Designing a nanobody against RaiA

The target is the ribosome-associated translation inhibitor RaiA from Pseudomonadota: MQIDIQARDFTLTEGLRAHVERRLRFALTRYRDCVRRITVRLADVNGPRRGADKRCLLQLRLNGLPDIIVEDIEADLYVAVDRAVSRARRTVERYQQRRRNPLNHPFQQGSDDWV

The starting nanobody, numbered sequentially rather than by an antibody scheme, is: QVQLVESGGGLVQAGGSLRLSCAASGLTSSILATAWFRRAPGKEREFVAAIIRSNGNTYYADSVKGRFTISRDHAKNTVSLQMNSLRPEDTAVYYCAAVRSGSAHIITVPEDYDYWGQGTRVTVSA

Structure prediction before any mutation:
């Protein structure tokens, strides 16, 4: 499970890098057999505007499955990371449950009846 | 919030080209990704292509790789699908879809998209 962390428009400190890597490994290491690569892109997206201006974009490349993409924007970058990682973990877990129990998760779509 | 309007559909002969456009309005700065899906008669909605707003990465269904190109025009808040070398099996209603930031989503799953256009019909005659 390879982790690539990138930052745009600010310095990626060693403390922030270590936090992101630790959060990802804690959340996803038990899924290492299906998660090939994790790319994390961190940015300050609003500049002079205050509020939710720190972005975490996670991209998970999976073995034989479509990519999982999550973006979270918060006032605090650590919060953006934590929430994005939690959402990614839940999505990976949902995929793994479907693979273990395909009869309990049959193809469920009627065309437009879910609206 | 976000409204999506497709245009550019029509009738074309096999081997021909069409360009679809998806105009977005409203709170478009919150869009994480925009995608095209299509629905042929008697079939379910299937993924065609997607583009990620923040980094420009693109994704294509295997059936359209090399023939279709998705692109984004920041100034016009539009996403386009250039469709070349069209085949009769490309006949479908094409839908533009978008998902906002704050969601975890799987690029190819229509249920993960928040906003949908009304669709534009593409007919490819043999």
């Amino acid at each position: 499970m390879q982790i690539d962390i990138q930052a745009r428009d600010f310095t990626l400190t060693e403390g922030l890098r270590a936090h992101v890597e630790r959060r990802l490994r804690f959340a996803l290491t038990r899924y290492r057999d299906c998660v090939r690569r994790i790319t994390v892109r961190l940015a300050d997206v609003n500049g002079p505007r205050r509020g939710a201006d720190k972005r975490c974009l996670l991209q998970l490349r999976l073995n034989g499955l479509p990519d999982i993409i999550v973006e979270d924007i918060e006032a605090d970058l650590y919060v953006a990371v934590d929430r994005a990682v939690s959402r990614a973990r839940r999505t990976v877990e949902r995929y793994q449950q479907r693979r273990r129990n395909p009869l309990n998760h049959p193809f469920q779509q009627g065309s437009d009846d879910w609206v | 919030q976000v409204q999506l309007v497709e245009s550019g559909g029509g009738l074309v002969q096999a081997g021909g080209s069409l360009r679809l456009s998806c105009a977005a309005s409203g709170l478009t700065s919150s869009i994480l990704a925009t995608a095209w899906f299509r629905r042929a008669p008697g079939k379910e909605r299937e993924f065609v292509a997607a583009i990620i707003r923040s980094n420009g990465n693109t994704y294509y269904a295997d059936s359209v790789k090399g023939r279709f190109t998705i692109s984004r025009d920041h100034a016009k808040n539009t996403v386009s699908l250039q469709m070349n070398s069209l085949r009769p099996e490309d006949t479908a209603v094409y839908y533009c879809a978008a998902v906002r930031s704050g969601s975890a989503h799987i690029i190819t799953v229509p249920e993960d998209y928040d906003y949908w256009g009304q669709g534009t019909r593409v007919t490819v005659s043999a």

Nothing here is measured in an assay; all structures and effects on binding are a model's predictions.

What does His105Glu do in the binder's CDR3? The predicted effect is strongly negative. His105 shares a backbone hydrogen bond with Ile69, on a strand of the target, whereas the glutamate variant cannot be placed reliably. Glutamate has the same backbone, so the likely trouble is the lost ring or the added charge. The starting design remains the parent, the design on which the next swap is made.

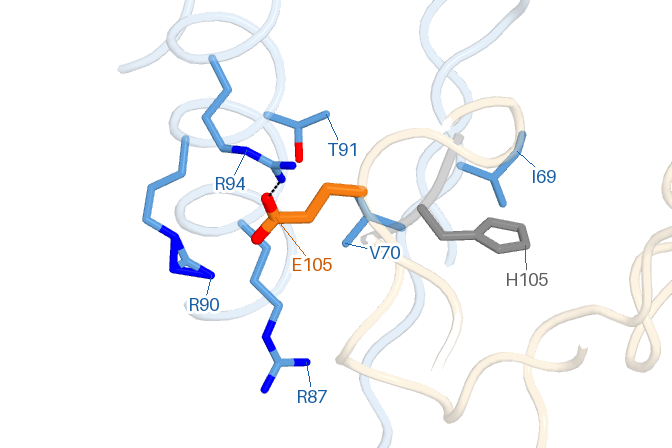
His105Glu near target Ile69, Val70 and Arg87, with the old side chain gray, the new one orange and target residues blue. Each close-up shows one of several predicted models, with close polar atoms joined by dashes; only those that persist from model to model count as bonds in the text.

How does Ala104Leu fare, one position earlier? It comes out far behind in the prediction and is dropped. Ala104 rests against the target's strand residue Val70 and helix residue Arg87. With leucine, no dependable binding mode emerges, which suggests there is little room between strand and helix.

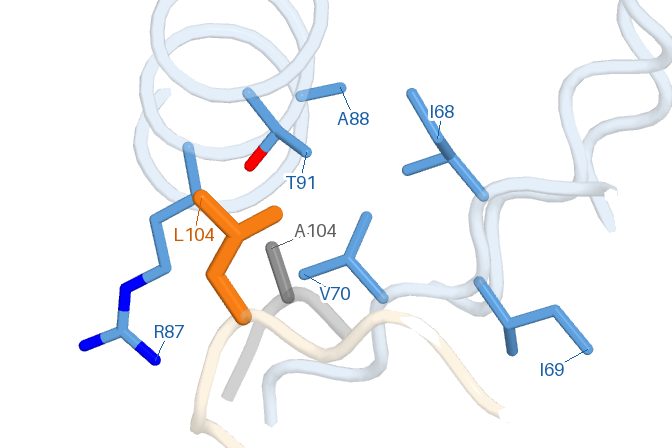
Ala104Leu, laid onto the parent's pose, with target Val70, Arg87 and Thr91.

What follows from Ile107His, further along CDR3? The swap is predicted to be highly deleterious, so isoleucine stays. Ile107 lies against target Ile69, pairing two nonpolar side chains, and with histidine the complex becomes uncertain. A polar ring is probably a poor substitute in this hydrophobic contact.

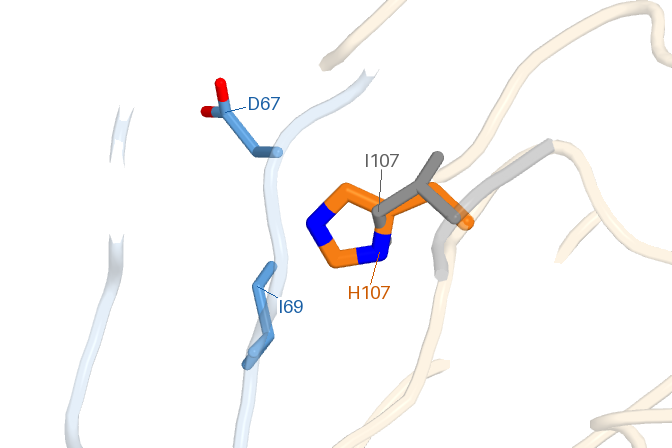
Ile107His, overlaid on the parent's pose, beside target Asp67 and Ile69.

What happens with Gly102Asp in the same loop? It comes out behind in the prediction and is set aside. The glycine backbone hydrogen-bonds to target Arg87 and to the backbone of target Glu71, while the variant has no trustworthy placement. Aspartate may restrict the loop's shape or bring a negative charge too near Glu71.

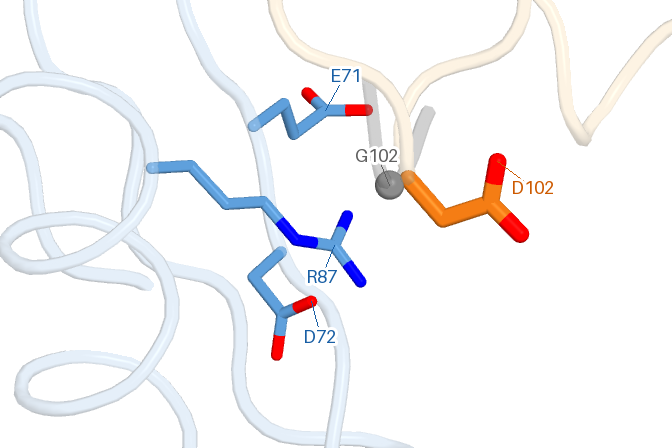
Gly102Asp, set onto the parent's pose, with target Glu71, Asp72 and Arg87.

Where does Ala104Tyr lead? The predicted effect is negative and large, and the parent stands. Alanine's fit against target Val70 and Arg87 gives way to an uncertain arrangement. Tyrosine, like leucine, is much bulkier than a methyl group, so crowding is again a reasonable inference.

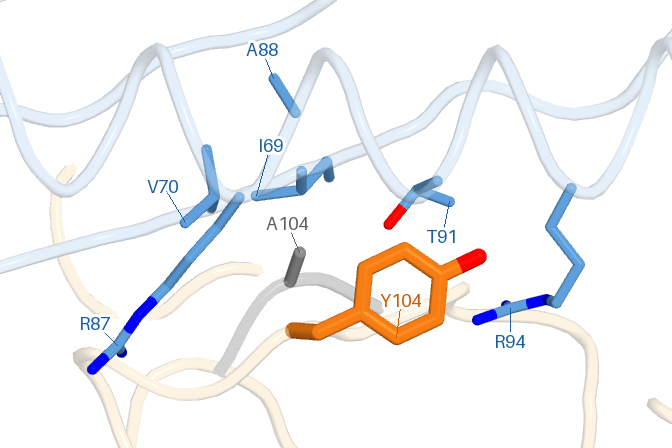
Ala104Tyr, laid onto the parent's pose, among target Val70, Arg87, Thr91 and Arg94.

What comes of Thr108Asp in CDR3? It is predicted to be beneficial. Both residues touch Pro66 in a target loop, and the contacts change elsewhere. Binder Ile107 gains a backbone-to-backbone hydrogen bond with target Asp67. Binder Ser103 takes over the backbone pairing with target Glu71 from Gly102, which now bonds to Glu71 differently, and binder Ala104 loses its contact with target Arg87. The loop seems to pair more fully with the target's strand, and the acid may also suit nearby target Arg98. Asp108 joins the parent.

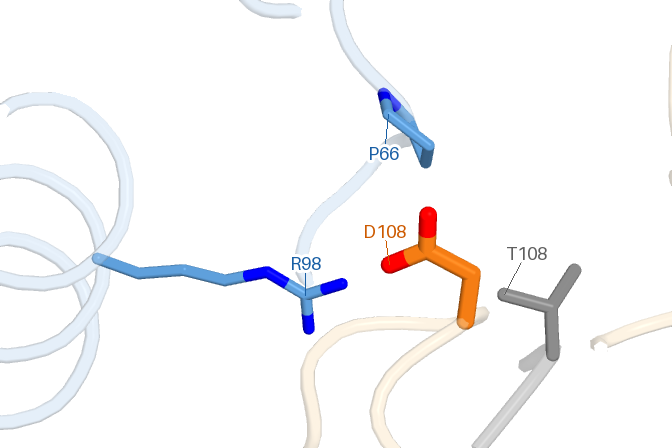
Thr108Asp with target Pro66 and Arg98.

How does Ile52Val in CDR2 compare? It is predicted to be neutral. Valine still reaches target Ile69, although binder Ile107 no longer leans on target Asp67. Either branched nonpolar side chain appears adequate here, and the parent keeps Ile52.

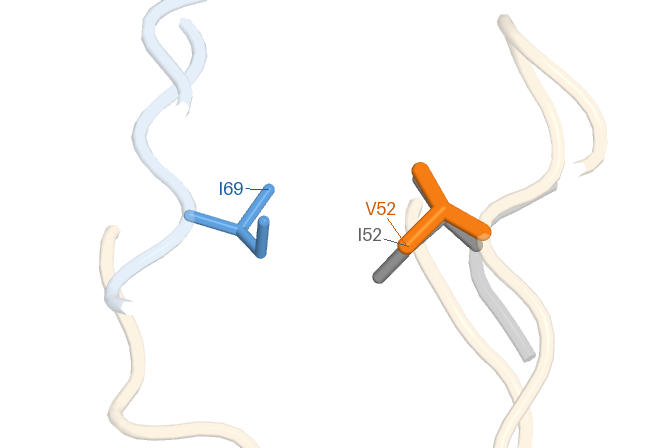
Ile52Val beside target Ile69.

What is the effect of Ser54Val, also in CDR2? This round's design comes out ahead in the prediction. Serine only grazes the target's strand residues Arg55 and Leu57, whereas valine settles against both. Its methyl groups plausibly complement the leucine and the hydrocarbon stem of the arginine. Val54 is carried forward with Asp108.

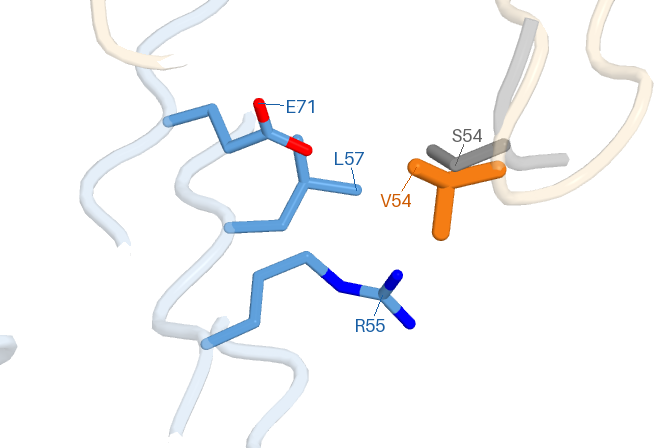
Ser54Val with target Arg55, Leu57 and Glu71.

What does Tyr59Pro do at the far end of CDR2? The predicted effect is negative, and tyrosine stays. Tyr59 hydrogen-bonds to target Gln59 and Asp67 and also lies against the latter. Proline holds no lasting contact with the target, having neither the reach nor the hydroxyl. A new hydrogen bond from binder Asn55 to target Gln59 apparently fails to compensate.

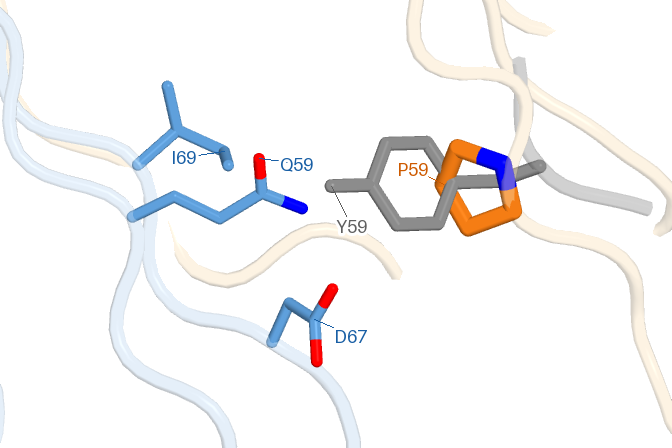
Tyr59Pro near target Gln59, Asp67 and Ile69.

How does Ala104Asp turn out? It is predicted to be strongly deleterious and is discarded. In the current parent alanine sits against target Val70, and with aspartate the model finds no convincing complex, despite the target arginines nearby. Leucine, tyrosine and aspartate differ in chemistry but all exceed alanine in size, making limited space the simplest shared explanation.

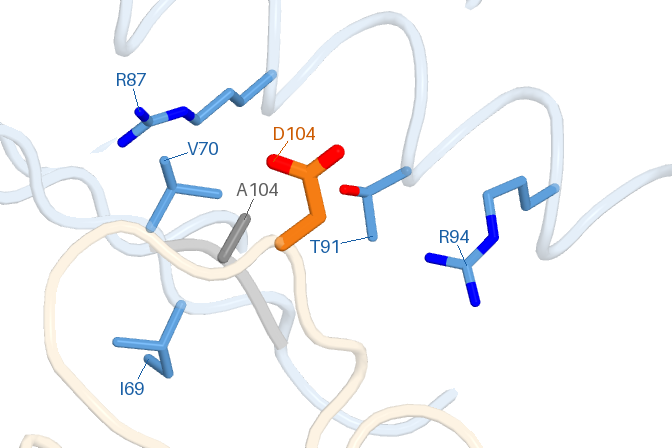
Ala104Asp among target Val70, Arg87, Thr91 and Arg94.

What about Ser103Asp, next door in CDR3? It comes out far behind in the prediction, so serine is retained. Serine's backbone pairs with that of target Glu71, but aspartate merely brushes target Ile69, Val70 and Glu71. The pairing reverts to binder Gly102, and binder Ala104 meets target Arg87 again. Repulsion from Glu71 may be shifting the loop, at a cost that a new salt bridge between binder Arg53 and Glu71 does not offset.

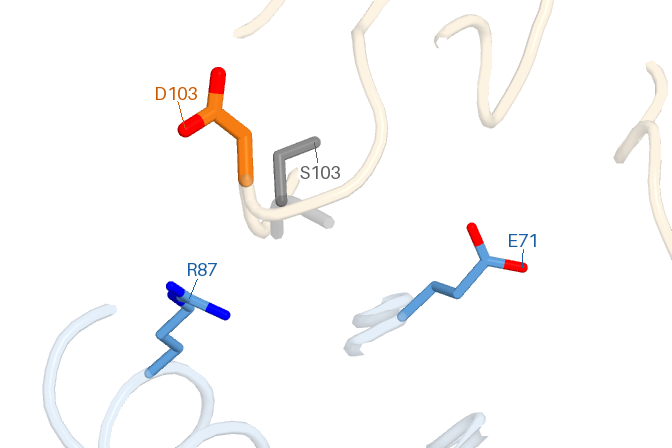
Ser103Asp with target Glu71 and Arg87.

What does Ser101Ile bring to CDR3? Its predicted effect is sharply negative, leaving the parent unchanged. Ser101 hydrogen-bonds to target Glu71, and the isoleucine variant cannot be positioned with any certainty. Losing the hydroxyl and adding nonpolar bulk beside an acid could both contribute.

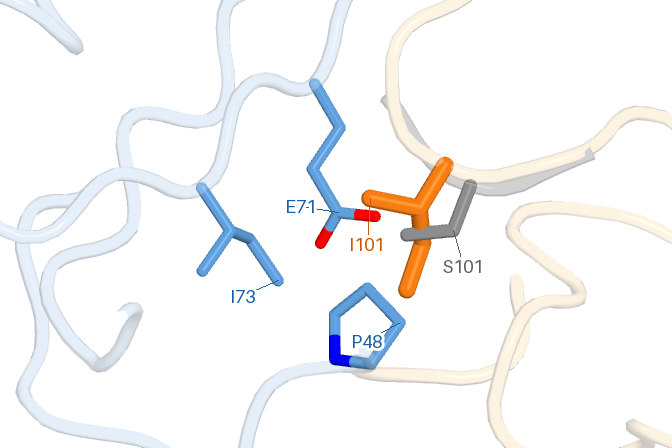
Ser101Ile near target Pro48, Glu71 and Ile73.

How does Ser103Glu fare? It is predicted to be highly deleterious and is not kept. Glutamate loses serine's backbone bond to target Glu71 and only skims that strand and target Arg87. Binder Gly102 and Ala104 revert as they do with aspartate, while binder Leu32 picks up a contact with target Val70. Acids of different lengths cause much the same shift, which points toward charge.

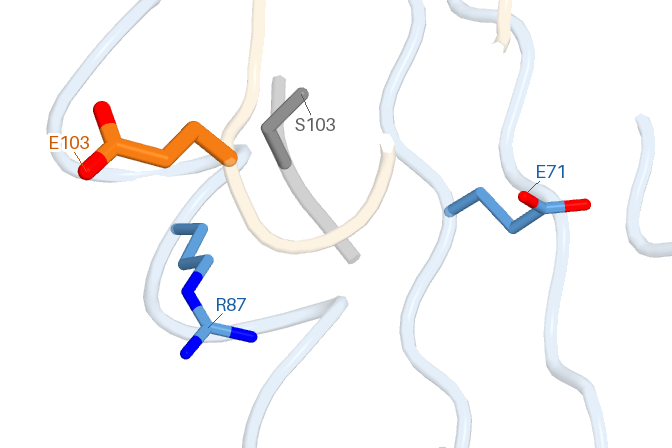
Ser103Glu beside target Glu71 and Arg87.

What happens with His105Phe? It comes out far ahead in the prediction. Histidine and phenylalanine both share a backbone hydrogen bond with target Ile69 and rest against it, so the contacts alone do not explain the gain. A nonpolar ring may make a better neighbor for isoleucine, a reading that also fits the earlier loss with glutamate. Phe105 enters the parent.

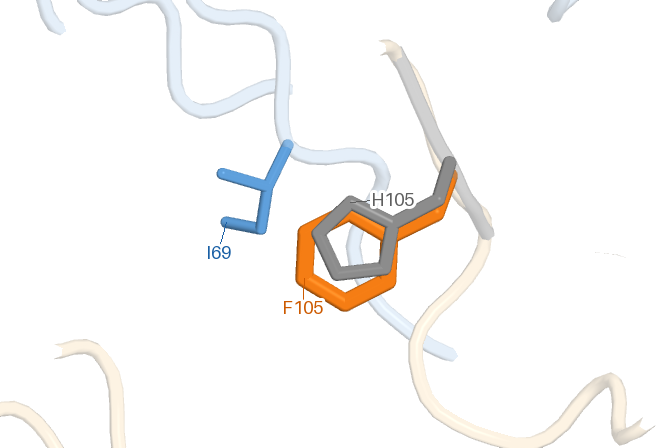
His105Phe with target Ile69.

What does Asn57Ser change in CDR2? It comes out about level in the prediction, and Asn57 stays. Asparagine hydrogen-bonds to target Gln59, which the shorter serine scarcely reaches. That bond seems to matter little, perhaps because binder Tyr59 also engages Gln59.

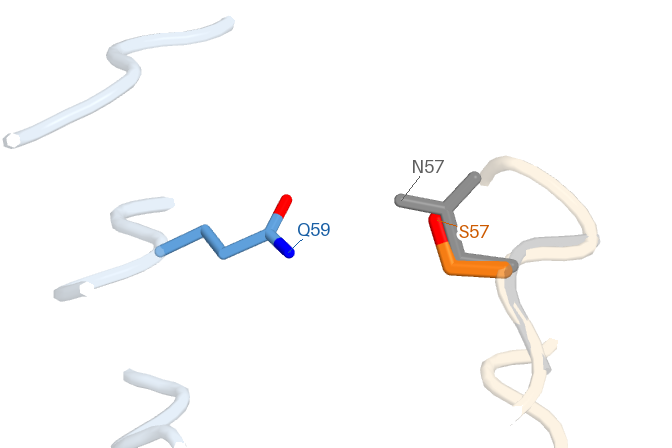
Asn57Ser beside target Gln59.

Where does Ser103Asn lead? It is predicted to be neutral, and the parent keeps serine. Asparagine preserves the backbone pairing with target Glu71. Since it is close to aspartate in size but uncharged, it strengthens the inference that negative charge is what unsettles this position.

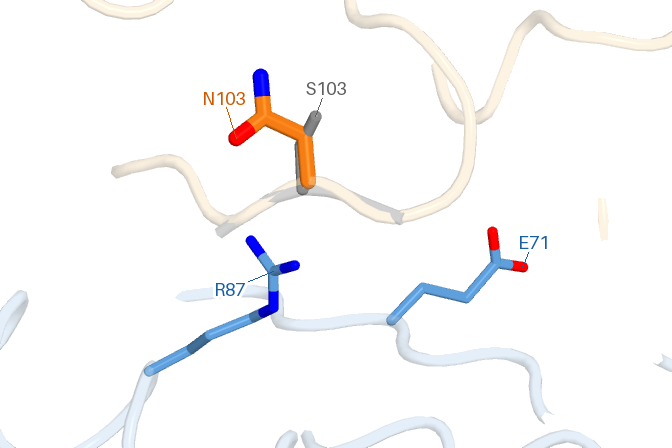
Ser103Asn with target Glu71 and Arg87.

The best design overall carries Ser54Val + His105Phe + Thr108Asp and comes out far ahead of the start in the prediction, with a confidently modelled interface. Its sequence is: QVQLVESGGGLVQAGGSLRLSCAASGLTSSILATAWFRRAPGKEREFVAAIIRVNGNTYYADSVKGRFTISRDHAKNTVSLQMNSLRPEDTAVYYCAAVRSGSAFIIDVPEDYDYWGQGTRVTVSA

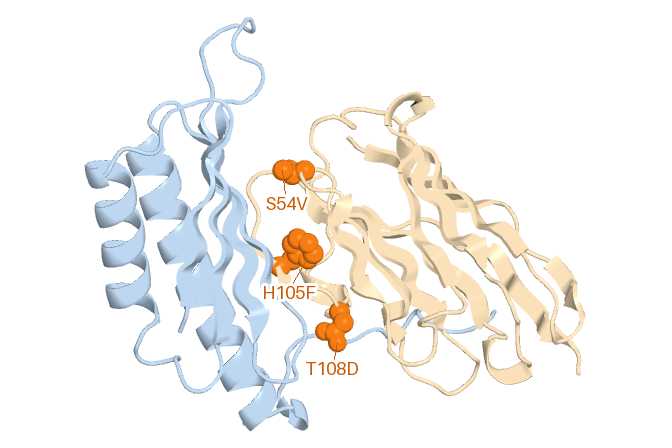
The whole final complex, with the target pale blue, the binder pale orange and the side chains of Ser54Val + His105Phe + Thr108Asp as orange spheres.

The predictions favor a binder whose CDR3 runs alongside the target from Asp67 to Glu71, with the backbones of binder residues 103, 105 and 107 bonded to target Glu71, Ile69 and Asp67 respectively. The first part of this stretch does well with compact, uncharged residues: serine at 101, glycine at 102, serine or asparagine at 103 and alanine at 104. The next part favors nonpolar ones, with binder Phe105 and Ile107 against target Ile69, followed by aspartate at 108. In the final model, binder Ile106, Val109 and Asp112 also reach the target's helix, the last through a salt bridge to Arg94, though no round tests them.

In CDR2, the predictions favor valine at 54 against target Arg55 and Leu57, and tyrosine at 59 for target Gln59 and Asp67, while positions 52 and 57 tolerate the conservative swaps tried. They disfavor acids at binder positions 102 through 105, larger residues at 104, isoleucine at 101, histidine at 107 and proline at 59.